Designing a minibinder against a DUF1990 protein

The starting design is a helical minibinder of 79 residues that rests its third and fourth helices against a DUF1990 domain-containing protein from Bacteroidota. All structures and outcomes here are computed predictions, and none comes from an experiment.

Target sequence: MQYVRDDLREKITTVEVDSEFSKIHLDFFFNYEIFPDYIIDSLCQWNKEGRKMKVGDTIVQQAFLPPIKGLSQKIIFAVRISEIIDQPERKGFSYETVDGHVEKGISIFTIEKNMEKSIFKIHTFSKPGNLLTSLVGPIFSVPYQSFCTKKALNNVKERIEKIKTQYNTV

Starting design: MDEKLFELLQRLVEAYRNDDEERRKKVLKELPQYMDKEIFEKIVRMIEEFKEAGMSAEVVAAFLYILLQKLRERAERRR

Folding the sequences together gives this model.
């Protein structure tokens, strides 16, 4: 029996952000300050060029396994910004893996209005058997990817809610 | 000496592979005597965060094994 084995695995993960969408300051978000740096450290092309993110820009990422700097195996990969989303109630960006030793993956990062609050959404399409899976096996790589996603969700949520608190006390 | 540290870490890996709570607690109680306190606290926090994320003991063991290998590599470079 032939299975559709080249299908990208789709995953949507969200967190509620206790801030009105119109009040959110997203400079850090569009500077790709998404993951805690002990999990993933990044070099963004637009920072090297002294400008803002644009479509076609490259991010070089270094993931740490385990997430303890100095005591980790490093996985280095590059992604390219494929879309910048600027809609009245939905802002964000997407990227895809560039060619090399890393299998195809697409990630979409958005902040979206949800009534009087907001949602941070990470929406991914990935092929099983990526580089992480090759190093640690498929049983372990999916839980680690989920861990990283959860840390990113919480990191952005906390960053936004901290900024809200500063503005509310002024 | 690094040899006791590596022995304890190997025992910790095995305690997680076998899902042996008593052995892992015993090793974790002894382990901080043989490593830097800040590194030990990072390891404990990592284990706790993995557990809260629903990772199985077998997955935790795999990451502890990677950490053990990195520590052995560092020790070999300093000889």

The binder lies across a target loop running from Leu65 to Gln73 and a neighboring patch that includes Phe140, Pro143, Tyr144 and Phe147. The contact is mostly hydrophobic, with a salt bridge between binder Glu49 and target Lys151. Each design is built on and compared with the best one so far, called the template.

1. Problem: Binder Phe63, in helix 4, touches target Leu65, Pro66 and Tyr144, and binder Leu67 touches Pro66. What do Phe63→Lys and Leu67→Val do together? Solution: Predicted affinity decreases, and the template stays. No reliable placement emerges. A charge among nonpolar residues and a shorter neighbor could both contribute.

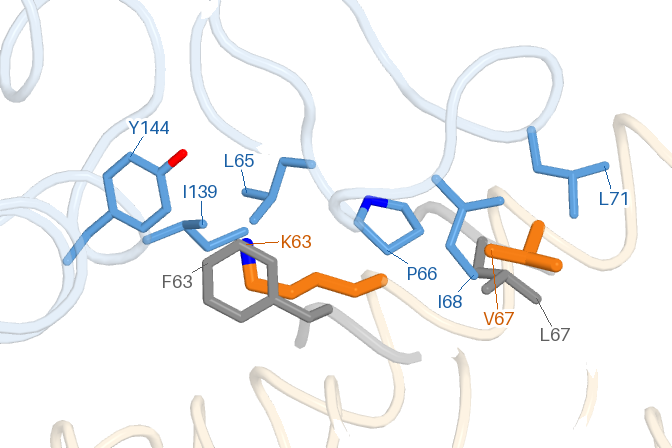
Phe63→Lys and Leu67→Val near target Leu65, Pro66 and Tyr144, with old side chains gray, new ones orange and target residues blue. In every panel, a dashed line is a polar contact in that particular model; only those that persist from model to model count as bonds in the text.

2. Problem: Binder Leu71, in helix 4, meets the target's own Leu71. What follows from Leu71→Asn? Solution: This is a poorer predicted binder and is set aside. Its position on the target is uncertain, but a polar amide is probably a worse partner for leucine.

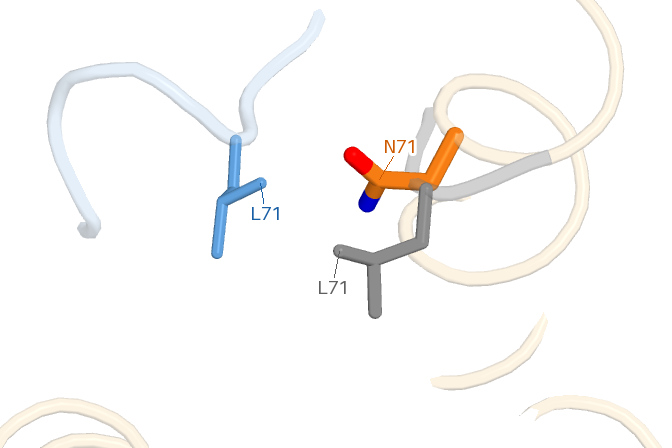
Leu71→Asn, overlaid on the template's pose, beside target Leu71.

3. Problem: Binder Val59, in helix 4, rests on target Phe140. How does Val59→Leu fare? Solution: Predicted affinity increases greatly, making this the new template. Leu59 lies against target Pro138 instead, which binder Phe63 now also reaches, while binder Met55 loses target Phe147 and binder Ala62 loses Phe140. The longer side chain seems to favor a better fit around the proline ring.

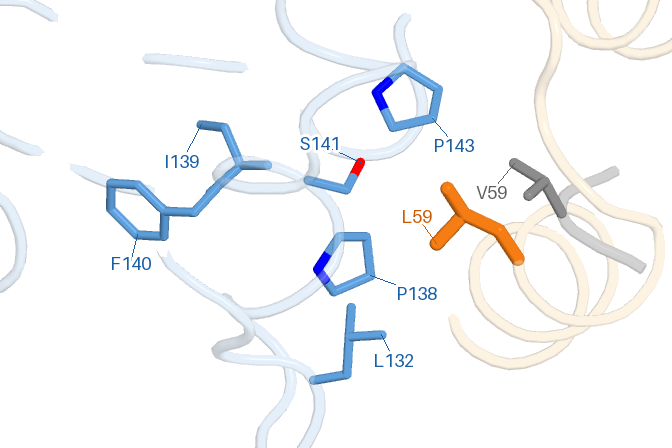
Val59→Leu with target Pro138, Phe140 and Pro143.

4. Problem: Binder Phe50, in helix 3, contacts target Pro67, Tyr144 and Phe147, while binder Leu67 contacts target Pro66. What happens with Phe50→His and Leu67→Phe? Solution: The design is a much poorer predicted binder, and neither substitution is kept. Its pose is unresolved. Histidine may be too polar for the aromatic cluster, or phenylalanine too bulky at position 67.

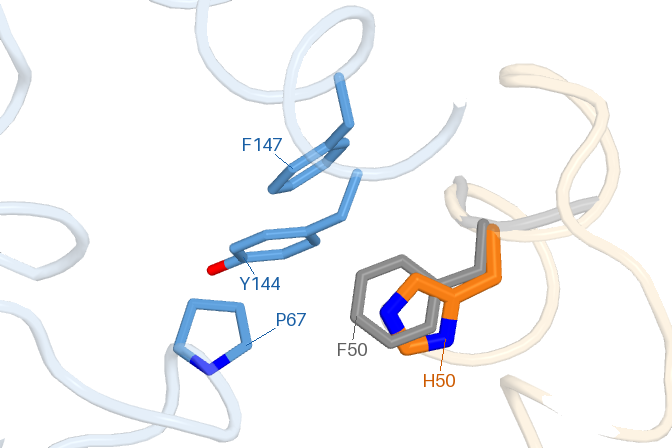
Phe50→His, overlaid on the template's pose, with target Pro67, Tyr144 and Phe147.

5. Problem: Binder Glu49, in helix 3, touches target Phe147 and pairs with Lys151. Binder Lys70, in helix 4, lies along target Leu71, Ser72 and Gln73, hydrogen bonding to the last. What comes of Glu49→Ile with Lys70→Phe? Solution: Predicted affinity decreases sharply, so the template holds. There is no dependable model of the complex. Isoleucine cannot form the salt bridge, and the new ring may crowd the loop, but the effects cannot be separated.

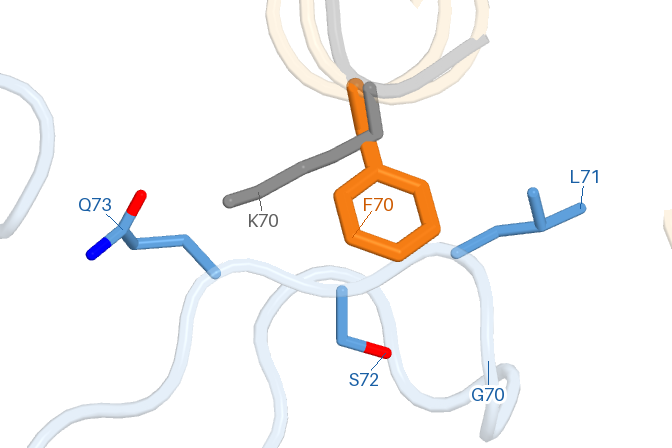
Lys70→Phe, overlaid on the template's pose, with target Leu71, Ser72 and Gln73.

6. Problem: In helix 3, binder Ile39 touches target Leu71, and binder Met46 spans target Pro66, Pro67 and Ile68. What is the effect of Ile39→Trp and Met46→Leu? Solution: A far poorer predicted binder results, and both are dropped. Trp39 still meets target Leu71, but binder Arg74 no longer does, and Leu46 misses Pro66. Methionine's flexible reach may matter, or tryptophan's bulk may disturb the interface edge.

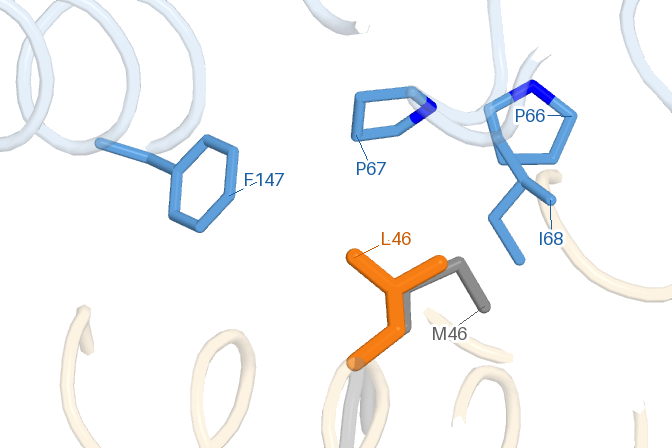
Met46→Leu with target Pro66, Pro67 and Ile68.

7. Problem: Binder Lys70 still runs along target Leu71, Ser72 and Gln73, with its hydrogen bond to Gln73. What does Lys70→Val do? Solution: Predicted affinity increases, and Val70 joins the template. Valine touches the same residues without the hydrogen bond, and binder Leu67 gains contact with target Leu71 as binder Leu71 largely gives it up. A compact, uncharged side chain may let the loop settle more comfortably against helix 4.

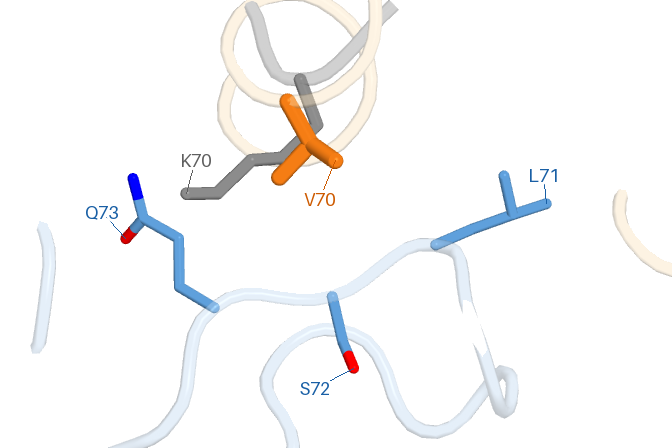
Lys70→Val with target Leu71, Ser72 and Gln73.

8. Problem: Binder Ile39 leans on target Leu71, and binder Arg74, in helix 4, now hydrogen bonds to the backbone of target Gly70. How do Ile39→Asn and Arg74→Gln compare? Solution: They give a better predicted binder, and both are carried forward. Each new residue keeps its predecessor's contact, so the contacts do not explain the gain. Neutral amides may suit this edge, though neither substitution can be credited alone.

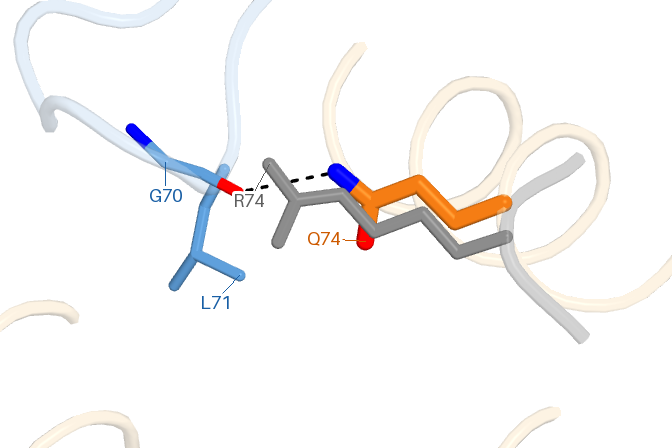
Arg74→Gln with target Gly70 and Leu71.

9. Problem: Binder Met55, in the loop between helices 3 and 4, covers target Pro143, Tyr144 and Phe147 in the current template. What follows from Met55→Ser? Solution: There is a large decrease in predicted affinity, and methionine stays. Ser55 only grazes Phe147. Binder Leu59 and Phe63 leave target Pro138, while binder Glu58 and Leu59 meet Phe140. The long nonpolar side chain probably anchors this end of the interface.

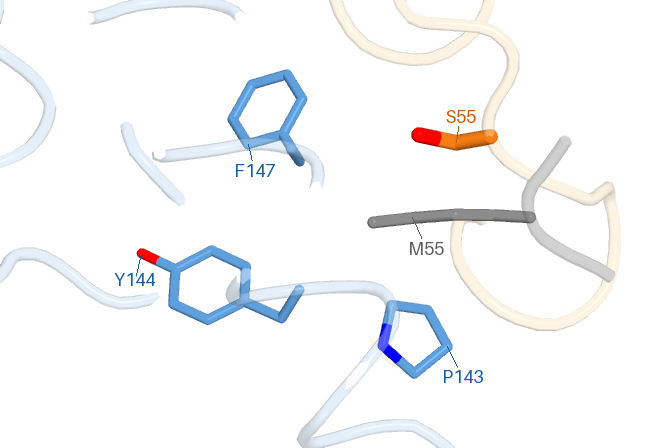
Met55→Ser with target Pro143, Tyr144 and Phe147.

10. Problem: Binder Lys42, in helix 3, lies against target Ile68. What does the charge reversal Lys42→Asp bring? Solution: Predicted affinity decreases, leaving the template as it is. Asp42 still touches Ile68, and new hydrogen bonds link binder Arg45 to the backbone of target Pro67 and binder Glu49 to target Tyr38. However, binder Leu59 and Phe63 lose Pro138, suggesting a shift whose polar gains do not repay the lost hydrophobic contact.

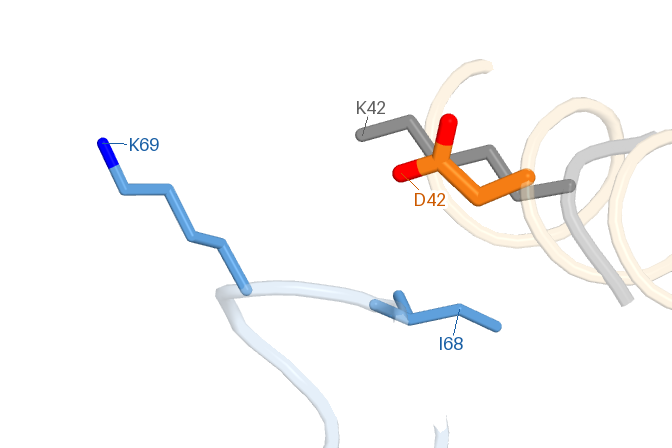
Lys42→Asp with target Ile68 and Lys69.

11. Problem: Binder Glu49 touches target Phe147 and forms the salt bridge with Lys151. What happens with Glu49→Asp? Solution: Predicted affinity is about the same, and the template keeps glutamate. Aspartate makes both contacts, so the site appears to tolerate a shorter side chain with the same charge.

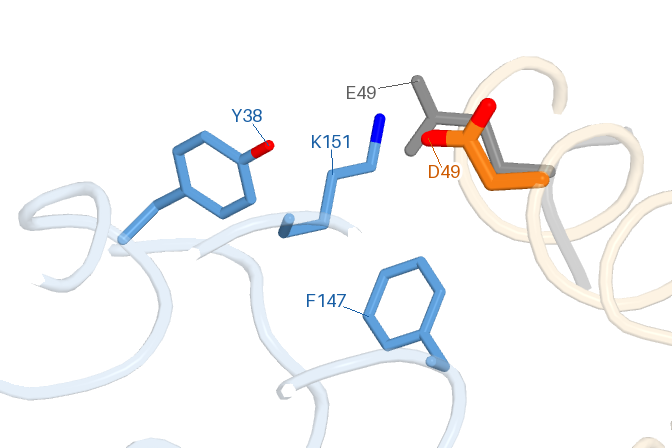
Glu49→Asp with target Tyr38, Phe147 and Lys151.

12. Problem: Binder Glu49 has those same partners, and binder Phe63 now sits among target Leu65, Pro66, Pro67, Pro138 and Tyr144. How does Glu49→Tyr with Phe63→Ala fare? Solution: It is a much poorer predicted binder and is discarded. The binder cannot be placed with confidence. Alanine probably leaves a central hollow and tyrosine removes the charge pairing, and either could account for the loss.

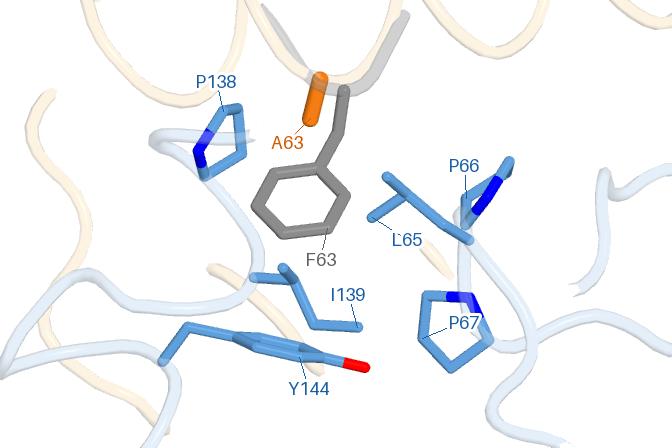
Phe63→Ala, overlaid on the template's pose, with target Leu65, Pro66, Pro138 and Tyr144.

13. Problem: Binder Glu22, in helix 2, has no consistent partner on the target. What does Glu22→Gly do? Solution: Predicted affinity is essentially unchanged, and the substitution is not adopted. Gly22 is also away from the interface, which likely explains the lack of effect, even though glycine tends to destabilize helices.

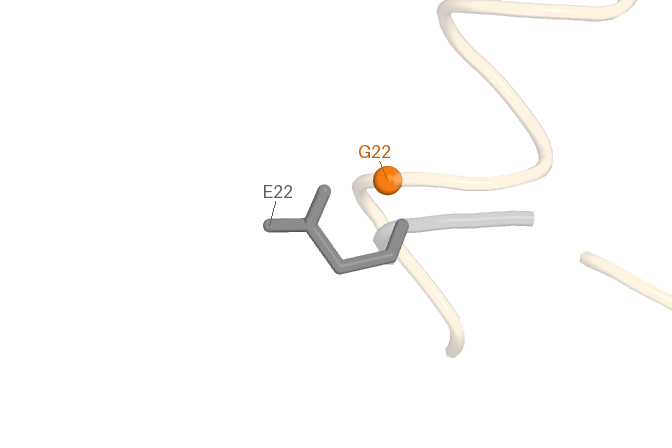
Glu22→Gly, with no target residue near enough to draw.

14. Problem: Binder Glu41, in helix 3, makes no lasting target contact, whereas binder Phe63 occupies the site between target Leu65, Pro66, Pro67, Pro138 and Tyr144. What comes of Glu41→Arg and Phe63→Ile? Solution: The design is a comparable predicted binder, so the template remains. Arg41 finds no regular partner, and Ile63 keeps the ring's contacts except Pro67. A sizable nonpolar side chain seems sufficient here, even without an aromatic ring.

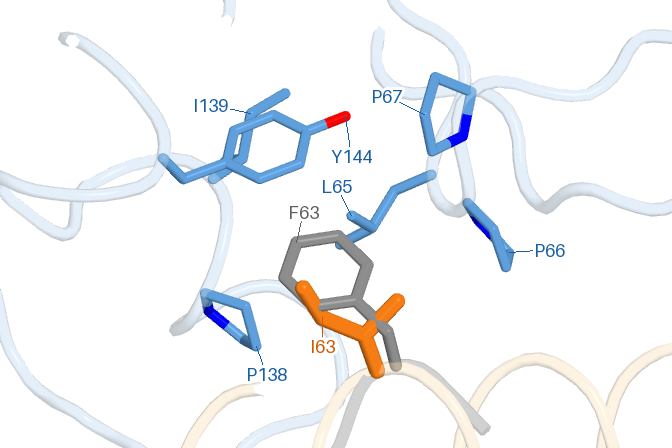
Phe63→Ile with target Leu65, Pro66, Pro67, Pro138 and Tyr144.

15. Problem: Binder Phe63 sits in that same hydrophobic site. What is the effect of adding a hydroxyl through Phe63→Tyr? Solution: Predicted affinity decreases steeply, and phenylalanine is retained. Tyr63 touches target Ile139 and hydrogen bonds to its backbone, but loses Pro67 and Pro138, while binder Ile66 moves from target Leu65 to Pro66. Satisfying the hydroxyl apparently pulls the interface into a less favorable arrangement.

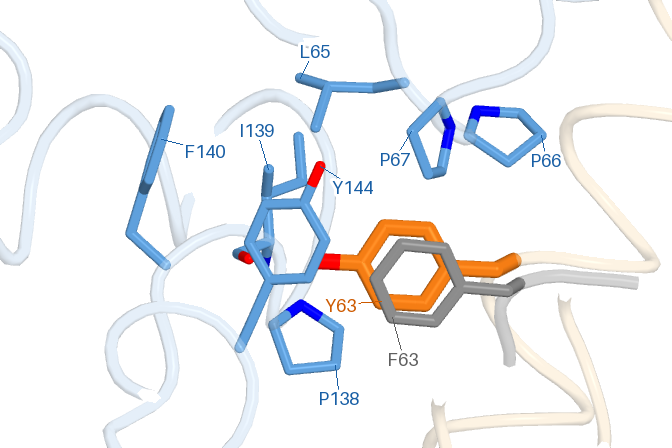
Phe63→Tyr with target Leu65, Pro66, Pro138, Ile139 and Tyr144.

16. Problem: Binder Leu71 now only brushes target Leu71. What follows from Leu71→Ala? Solution: This design is a far poorer predicted binder and is not kept. It has no well-defined pose, and so slight a contact does not explain the loss. Since asparagine also lowers predicted affinity here, leucine may support the binder's own helices or the residues facing the loop.

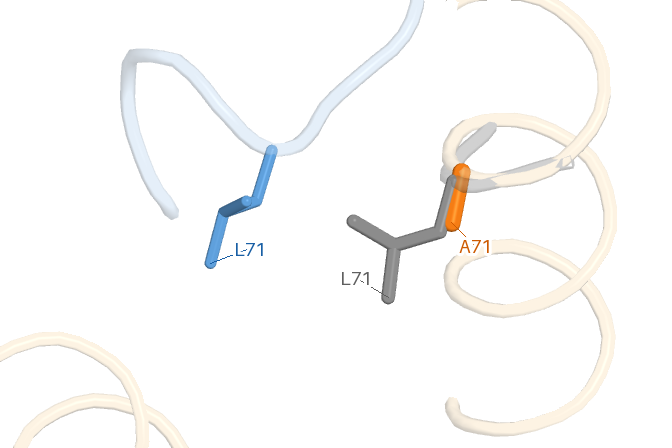
Leu71→Ala, overlaid on the template's pose, beside target Leu71.

The best overall is design 8, which carries Ile39→Asn, Val59→Leu, Lys70→Val and Arg74→Gln. It is a far better predicted binder than the starting design, and its interface is modelled with confidence.

Final design: MDEKLFELLQRLVEAYRNDDEERRKKVLKELPQYMDKENFEKIVRMIEEFKEAGMSAELVAAFLYILLQVLREQAERRR

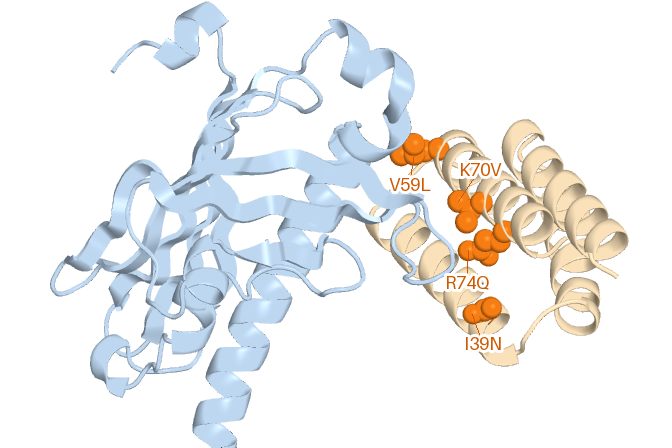
The whole final complex, with the target pale blue, the binder pale orange and the side chains that differ from the start as orange spheres.

The predictions favor a binder with a continuous hydrophobic face. Binder Met46 lies on target Pro66, Pro67 and Ile68, binder Phe50 and Met55 cover target Tyr144 and Phe147, and binder Leu59 and Phe63 reach target Pro138. Contact with Pro138 appears with the largest gain and is partly or wholly lost in several poorer designs. Leucine is preferred to valine at binder position 59, methionine to serine at 55, and a large nonpolar residue suits 63, where isoleucine is also tolerated.

Along the target loop, the predictions favor compact valine at binder position 70, leucine at 71 and lysine over aspartate at 42, with Asn39 and Gln74 supported only as a pair. Either acidic residue serves at position 49, opposite target Lys151. The case for keeping binder Met46, Phe50 and Leu67 is less direct, because they are only replaced alongside other residues.

The predictions disfavor polar or charged groups in the hydrophobic center and small side chains at binder positions 55, 71 and probably 63. They also weigh against new hydrogen bonds that come at the cost of the nonpolar fit around target Pro138.